The target is a polymerase beta nucleotidyltransferase domain-containing protein from Runella.

Target sequence: MVSSFAFFDEIKNYLRQQRVTKAALFGSFARGEQHEFSDIDLAIEKEGMTFFELLQMEEDLEKLTQRKIDIVEFSAIKPSIRPYIIKDLIRLV

Starting minibinder sequence: RTVEELLEEIAAQLRRNGYSISEVLRIVKKGRREGDLEGALRRVIAFLYAELPFEVAESIVEDAFRQ

The two are predicted to dock like this:
Amino acid sequence: MVSSFAFFDEIKNYLRQQRVTKAALFGSFARGEQHEFSDIDLAIEKEGMTFFELLQMEEDLEKLTQRKIDIVEFSAIKPSIRPYIIKDLIRLV
Amino acid sequence: RTVEELLEEIAAQLRRNGYSISEVLRIVKKGRREGDLEGALRRVIAFLYAELPFEVAESIVEDAFRQ
């Protein structure tokens, strides 16, 4: 809990600095099923973000958290599975 | 038409067609770390043909190279 709290704040601060308008955790961290080596699954939305900007963001967050970061854009989540993903989200931005 | 510009366009096409770019991010991150973006491009193209319907993969590749 405490380490998860500090970890969320670091991600939050980074995303705000990058002017991300919407971001949430999903997957194992959102469900409380994470373990020591769990990937961090992050959904984001930012207008006009290029592929290489996304790549840099993943790398920056990997350095900050010392974990693998998997970024997906909210717009790339298929409507048919979106309700199953969003029910467990932990909103960060 | 650099490798980086081709990769950017492929990713844009995937996004436009509603596909996730997560695996492309993984492939390109590895290639950049290894100093081999040309190899990453080849692996991305292989990924497109392996995972997408043929006509979608073909359209993405054609559009990316058509400049």
């Amino acid at each position: 809990m405490v380490s998860s709290f500090a970890f969320f704040d670091e991600i939050k601060n980074y995303l705000r600095q990058q002017r991300v308008t919407k971001a949430a955790l999903f997957g194992s961290f959102a469900r409380g099923e994470q373990h020591e080596f769990s990937d961090i699954d992050l959904a984001i939305e930012k207008e006009g973000m290029t592929f290489f900007e996304l790549l840099q963001m993943e790398e920056d967050l990997e350095k900050l958290t010392q974990r693998k970061i998997d970024i997906v854009e909210f717009s790339a989540i298929k409507p048919s599975i979106r309700p199953y993903i969003i029910k467990d989200l932990i909103r960060l931005v | 038409r650099t490798v980086e510009e081709l990769l950017e366009e492929i990713a844009a096409q995937l996004r436009r067609n509603g596909y996730s770019i997560s695996e492309v991010l993984r492939i390109v991150k590895k290639g950049r770390r290894e100093g081999d973006l040309e190899g990453a491009l080849r692996r991305v193209i292989a990924f497109l043909y392996a995972e997408l319907p043929f006509e979608v993969a073909e359209s993405i590749v054609e559009d990316a190279f058509r400049q």

All structures and binding effects described here came from computational prediction, not from measurement.

## Mutant 1: positions 4 and 28

The binder's glutamate 4 was changed to glutamine and valine 28 to tryptophan. Glu4, in helix 1, had rested against target Phe52, and Val28, in helix 2, against target Phe51 and Phe52. The predicted grip on the target loosened greatly. No reliable bound arrangement emerged. Tryptophan may have been too large to fit beside the two rings, though neither change was tried alone.

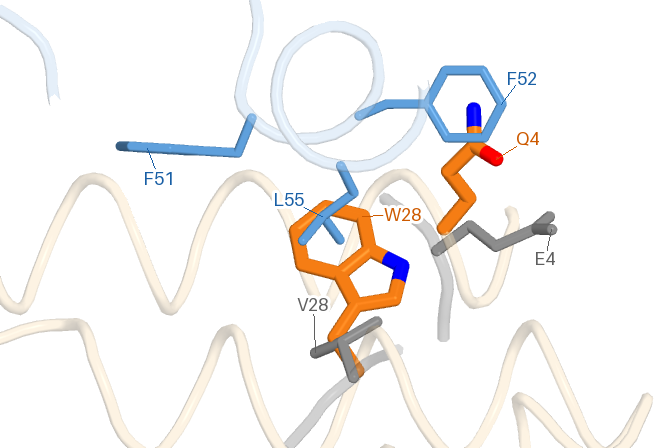
Valine 28 to tryptophan and glutamate 4 to glutamine, with old side chains gray, new ones orange, and target Phe51, Phe52 and Leu55 blue. In every panel, a dashed line is a polar contact in that particular model; some don't hold up in repeat predictions, and the text doesn't count them.

## Mutant 2: positions 4 and 21

Glutamate 4 was changed to lysine and isoleucine 21 to valine. Glu4 had touched target Phe52, while Ile21, in helix 2, had only grazed target Phe51, Leu54 and Glu73. The pair was predicted to leave the binder binding more tightly, and this mutant became the parent sequence. Lys4 still met Phe52, and Val21 settled against Phe51. The smaller hydrophobic side chain may have fitted better, but either change could have been responsible.

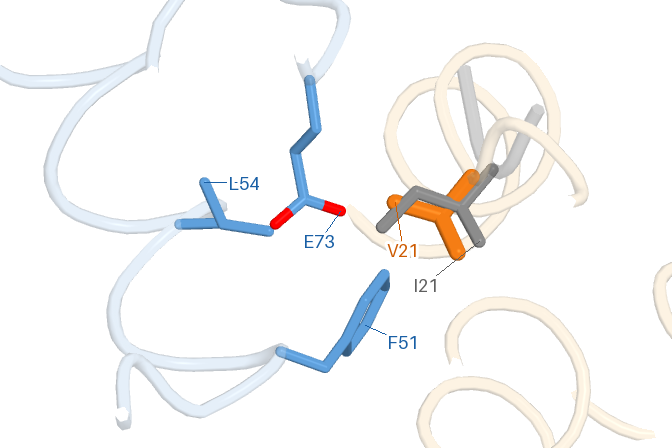
Isoleucine 21 to valine, with target Phe51, Leu54 and Glu73.

## Mutant 3: position 24

Valine 24, a helix 2 residue touching target Phe51, was changed to leucine. In the model, this mutant bound more strongly than the parent sequence, and the change was kept. Leu24 met the same ring, and its longer reach plausibly filled the space better. Binder Arg26 also no longer sat near the similarly charged target Lys68.

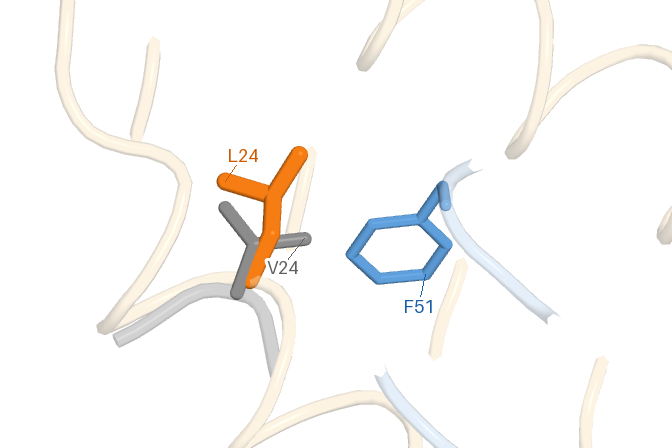
Valine 24 to leucine, beside target Phe51.

## Mutant 4: positions 21 and 29

Valine 21 was changed to phenylalanine and lysine 29 to glutamine. Val21 had touched target Phe51. Lys29, in helix 2, had lain against target Leu55 and Glu59 and formed salt bridges with Glu58 and Glu62. The computed association was strongly disfavored relative to the parent sequence.

Phe21 reached target Phe51 and Leu54, but Gln29 kept only Leu55. Binder Arg32 gained a hydrogen bond to target Gln56, while binder Ser22 lost its bond to the backbone of target Ile71. Removing a positive charge from this acidic patch probably hurt, and the larger ring may have displaced Ser22.

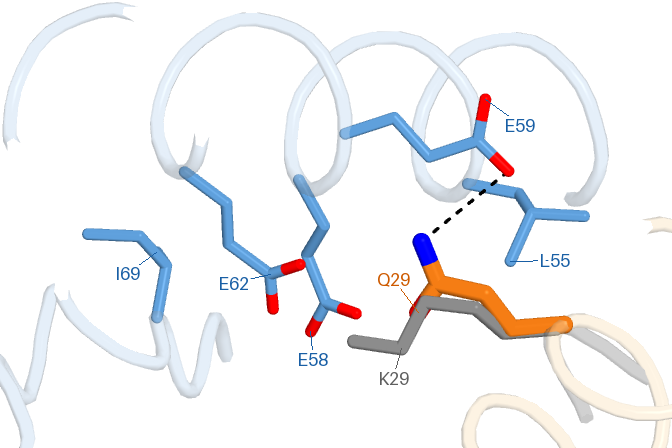
Lysine 29 to glutamine, with target Leu55, Glu58, Glu59 and Glu62.

## Mutant 5: positions 23 and 65

Glutamate 23, in helix 2, was changed to proline, and phenylalanine 65, in helix 4, to tyrosine. Neither had made a lasting contact with the target. The modelled grip tightened, and both changes joined the parent sequence. The new residues also stayed off the interface, but binder Leu25 gained contact with target Glu58. Proline can suit the first turn of a helix and may have steadied helix 2, although the contacts did not establish a cause.

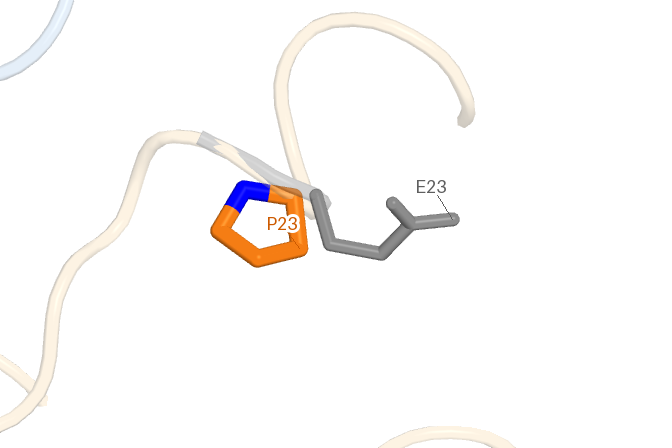
Glutamate 23 to proline, with no target residue near enough to draw.

## Mutant 6: position 4

Lysine 4, which lay against target Phe52, was changed to tryptophan. This was expected to leave the binder binding less tightly. Trp4 still touched Phe52, but binder Leu7 and Val28 no longer did. The bulky ring apparently kept its own contact at its neighbors' expense.

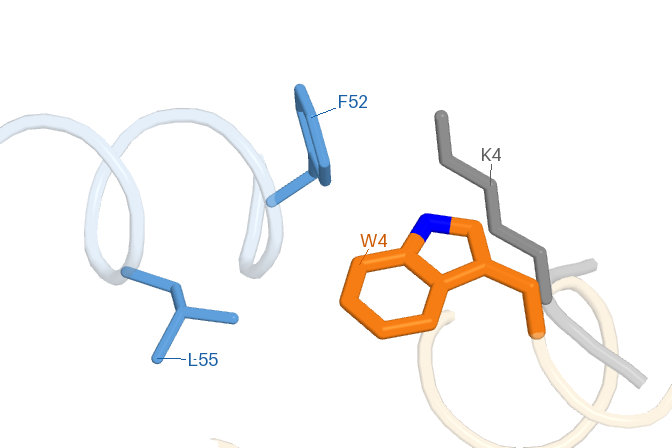
Lysine 4 to tryptophan, with target Phe52 and Leu55.

## Mutant 7: positions 11 and 22

Alanine 11 was changed to methionine and serine 22 to tryptophan. Ala11, in helix 1, had touched target Phe51, and Ser22, in helix 2, had hydrogen-bonded to the backbone of target Ile71. Predicted binding was far weaker than for the parent sequence.

Met11 still met Phe51, but Trp22 lost the hydrogen bond and only brushed target Asp70 and Ile71. Binder Leu24 and Leu25 lost target Phe51 and Glu58, respectively, although binder Glu8 gained a hydrogen bond to target Thr50. The added bulk may have pushed helix 2 out of place.

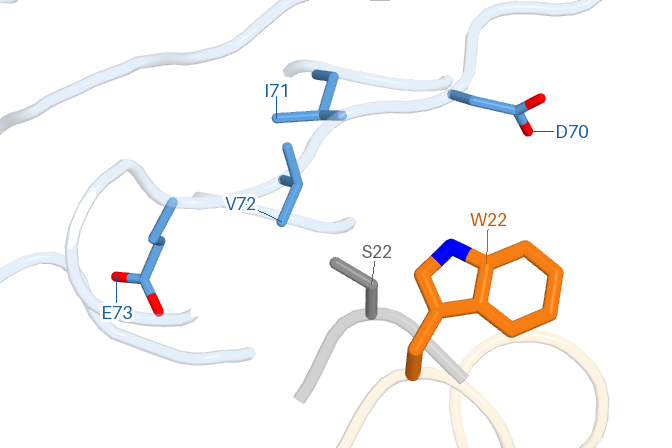
Serine 22 to tryptophan, with target Asp70, Ile71, Val72 and Glu73.

## Mutant 8: positions 8 and 24

Glutamate 8 was changed to glutamine and leucine 24 to phenylalanine. Glu8, in helix 1, had touched target Thr50 and Phe51 and hydrogen-bonded to the backbone of Phe51 and Phe52. Leu24 had also touched Phe51. The modelled association was heavily disfavored relative to the parent sequence.

Phe24 still met Phe51, but Gln8 touched and bonded only to Phe52. A carboxylate can accept hydrogen bonds on two oxygens, whereas glutamine's amide has one, which may explain part of the loss.

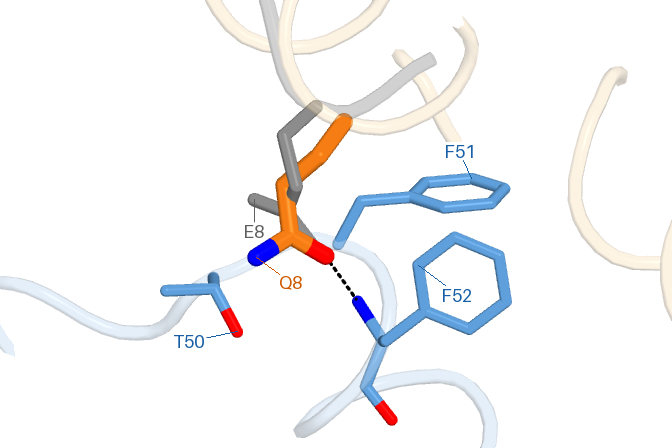
Glutamate 8 to glutamine, with target Thr50, Phe51 and Phe52.

## Mutant 9: position 8

Glutamate 8, the partner of the target backbone at Phe51 and Phe52, was changed to tyrosine. The predicted grip loosened sharply. The binder could not be placed with confidence, so no new contacts could be read. A large, neutral ring presumably could not replace the carboxylate's hydrogen bonds.

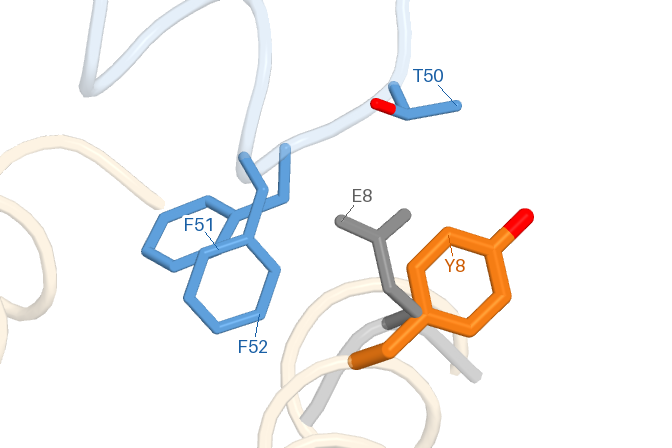
Glutamate 8 to tyrosine, with target Thr50, Phe51 and Phe52.

## Mutant 10: positions 15 and 25

Arginine 15 was changed to lysine and leucine 25 to phenylalanine. Arg15, in helix 1, had formed a salt bridge with target Glu73 and a hydrogen bond to the backbone of Met49. Leu25, in helix 2, had nestled against target Phe51, Leu54, Leu55 and Glu58. The changes were predicted to leave the binder binding much less tightly.

Lys15 kept only the salt bridge. Phe25 added target Ile71 to its contacts, but binder Ser22 lost its bond there. The lost backbone bonds may have outweighed both the extra packing and a new hydrogen bond from binder Glu8 to target Thr50.

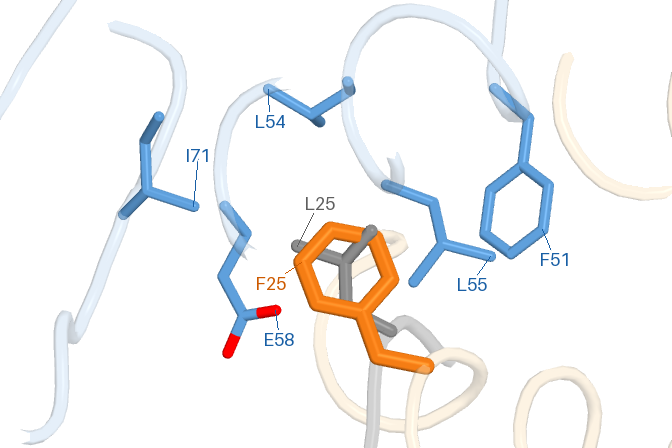
Leucine 25 to phenylalanine, with target Phe51, Leu54, Leu55, Glu58 and Ile71.

## Mutant 11: positions 22 and 59

Serine 22 was changed to glutamine and serine 59 to aspartate. Ser22 had bonded to the backbone of target Ile71, while Ser59, in helix 4, had no stable target contact. The mutant was computed to bind less strongly than the parent sequence. Gln22 leaned on Ile71 without the hydrogen bond, and Asp59 stayed off the interface. Glutamine was perhaps too long to reproduce serine's geometry.

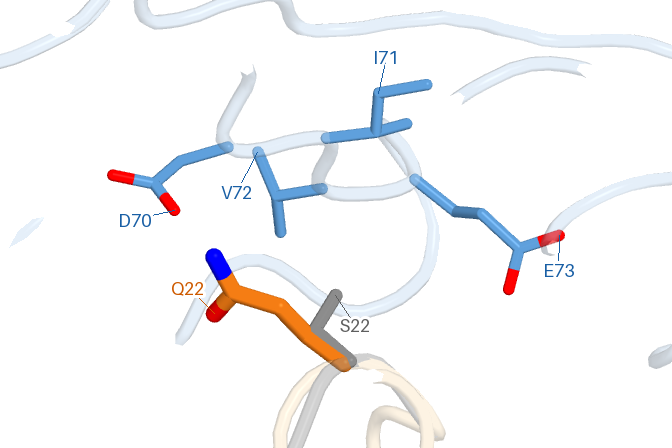
Serine 22 to glutamine, with target Asp70, Ile71, Val72 and Glu73.

## Mutant 12: position 29

Lysine 29, which touched target Leu55 and Glu59 and paired with Glu58 and Glu62, was changed to phenylalanine. The predicted association was disfavored relative to the parent sequence. Phe29 lay against Leu55, Glu59 and Glu62 but could form no salt bridges. Binder Leu25 lost target Glu58, and binder Arg26 came against target Lys68. Hydrophobic contact seemed a poor substitute for complementary charge.

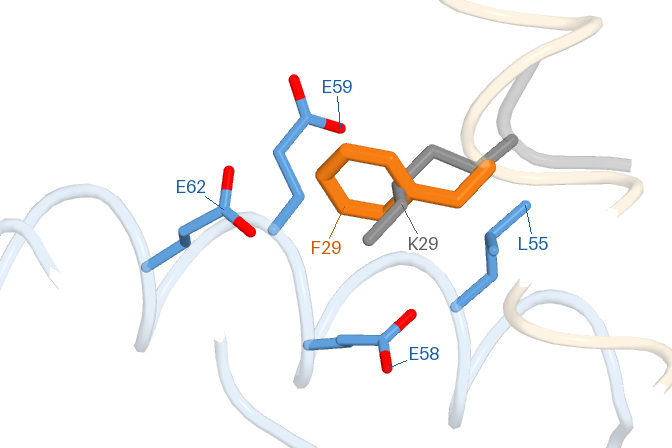
Lysine 29 to phenylalanine, with target Leu55, Glu58, Glu59 and Glu62.

## Mutant 13: positions 21 and 63

Valine 21, which touched target Phe51, was changed to threonine, and aspartate 63, off the interface in helix 4, to glutamate. The computed grip loosened greatly. Thr21 still met Phe51 and Glu63 found no lasting partner, while binder Leu25 and Arg32 lost their packing against target Glu58 and Leu55, respectively. Threonine resembles valine in shape, so its polar hydroxyl beside the ring was a plausible cause.

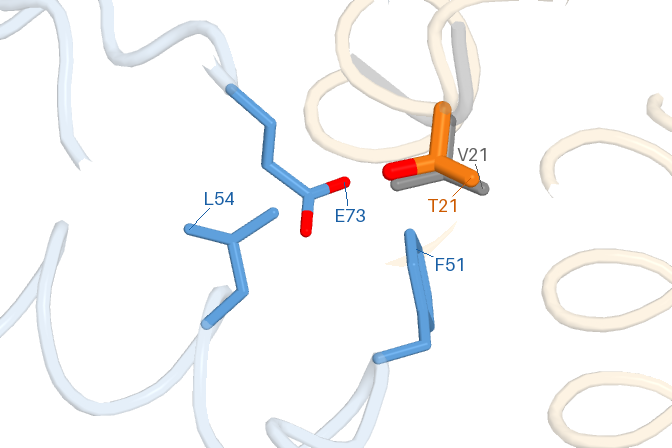
Valine 21 to threonine, with target Phe51, Leu54 and Glu73.

## Mutant 14: positions 22 and 24

Serine 22, bonded to the backbone of target Ile71, was changed to glutamine, and leucine 24, against target Phe51, back to valine. In the model, this left the binder binding far less tightly. Gln22 only skimmed target Glu58, Asp70 and Ile71, while Val24 still touched Phe51. Losing the hydrogen bond probably compounded the cost of undoing mutant 3.

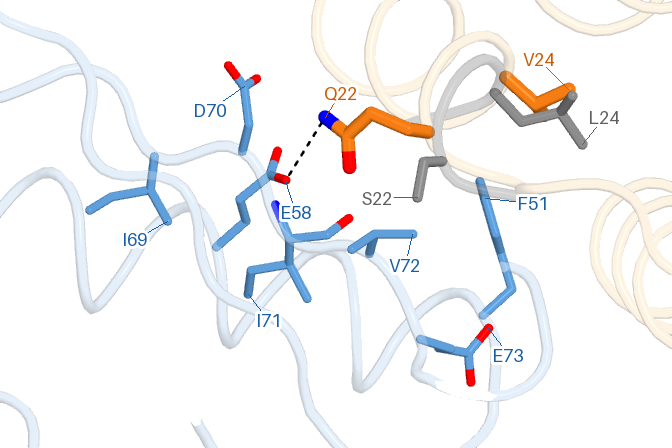
Serine 22 to glutamine and leucine 24 to valine, with target residues including Phe51, Glu58, Asp70 and Ile71.

## Mutant 15: positions 8 and 21

Glutamate 8 was changed to glutamine and valine 21 to methionine. Both had touched target Phe51, with Glu8 also meeting Thr50 and bonding to the Phe51 and Phe52 backbone. The mutant was predicted to bind much less strongly than the parent sequence. Met21 kept Phe51, but Gln8 again held only Phe52. The repeat of mutant 8's pattern pointed toward glutamine, without isolating it.

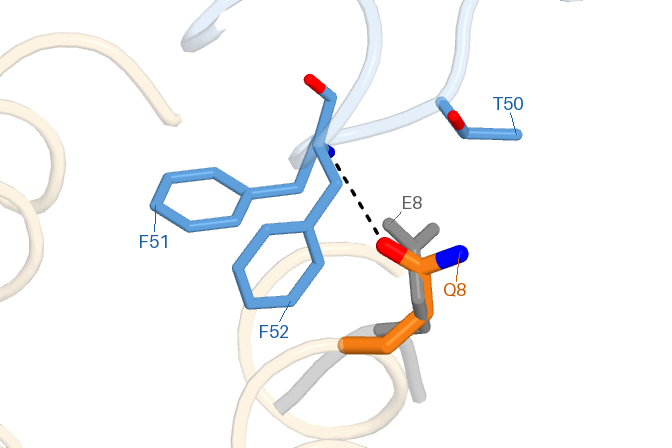
Glutamate 8 to glutamine, beside target Thr50, Phe51 and Phe52.

## Mutant 16: positions 20 and 29

Serine 20 was changed to leucine, as was lysine 29. Ser20, in a loop, had grazed target Ala76, and Lys29 had formed salt bridges with target Glu58 and Glu62. The modelled association was strongly disfavored relative to the parent sequence. Leu20 pressed against Ala76 and Leu29 kept target Leu55 and Glu59, but the salt bridges vanished, along with binder Ser22's bond to target Ile71. Added packing again seemed unable to repay lost polar contacts.

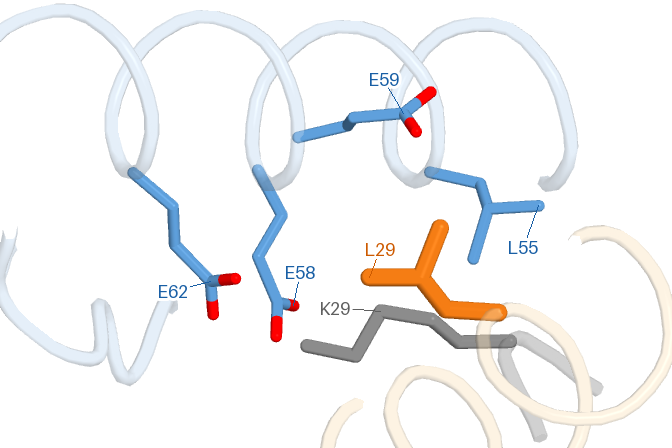
Lysine 29 to leucine, with target Leu55, Glu58, Glu59 and Glu62.

## Mutant 17: position 11

Alanine 11, against target Phe51, was changed to proline. The predicted grip loosened. Pro11 still touched Phe51, while binder Glu8 exchanged its packing against target Thr50 for a hydrogen bond. These shifts explained little. Unlike position 23, this site lay mid-helix, where proline probably strained the backbone.

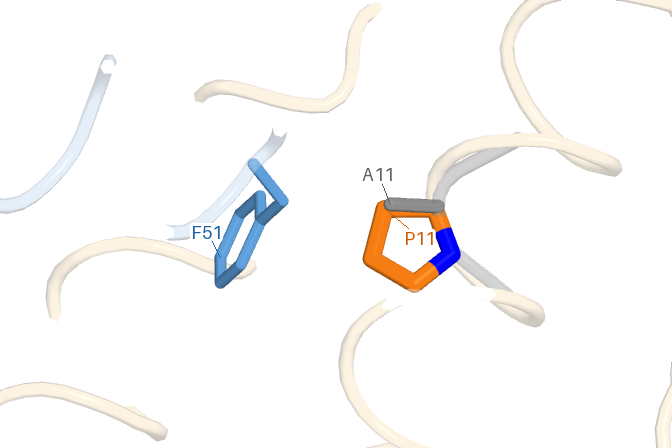
Alanine 11 to proline, beside target Phe51.

## The final design

Mutant 5 was the best overall, with far stronger predicted binding than the starting design. It carried glutamate 4 to lysine, isoleucine 21 to valine, glutamate 23 to proline, valine 24 to leucine and phenylalanine 65 to tyrosine. Its interface was modelled with confidence. Binder Arg26 again lay near target Lys68, so their separation in mutant 3 did not last.

Final sequence: RTVKELLEEIAAQLRRNGYSVSPLLRIVKKGRREGDLEGALRRVIAFLYAELPFEVAESIVEDAYRQ

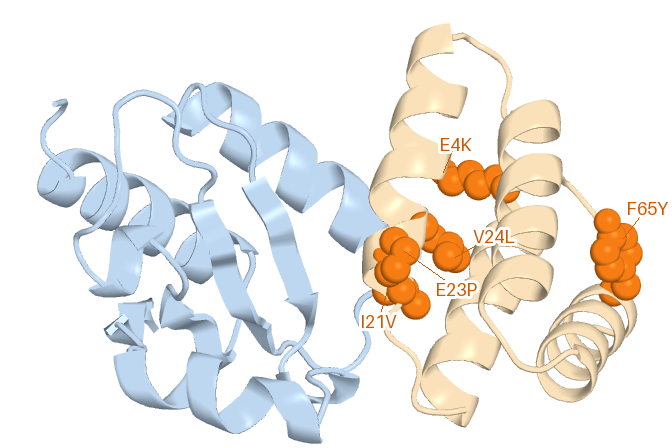
The whole final complex, with the target pale blue, the binder pale orange, and side chains that differ from the start as orange spheres.

The predictions favored a binder that enclosed target Phe51, Phe52, Leu54 and Leu55 with modestly sized hydrophobic side chains: Leu7, Ala11, Val21, Leu24, Leu25 and Val28, with Lys4 alongside. Around this core, they favored polar groups that reached the target's backbone, namely the Glu8 carboxylate at Phe51 and Phe52, the small Ser22 hydroxyl at Ile71, and Arg15 at Met49. Positive charges on the binder matched the target's acidic residues, with Arg15 at Glu73, Lys29 at Glu58 and Glu62, and Arg32 at Glu59.

Single changes argued against large aromatic rings at binder positions 4, 8 and 29, and against proline at 11. Paired changes suggested, less certainly, avoiding extra bulk at 11, 21, 22, 24, 25 and 28, a polar group at 21, and loss of charge at 8 or 29. Overall, the predictions favored small adjustments in fit that preserved the backbone hydrogen bonds and salt bridges.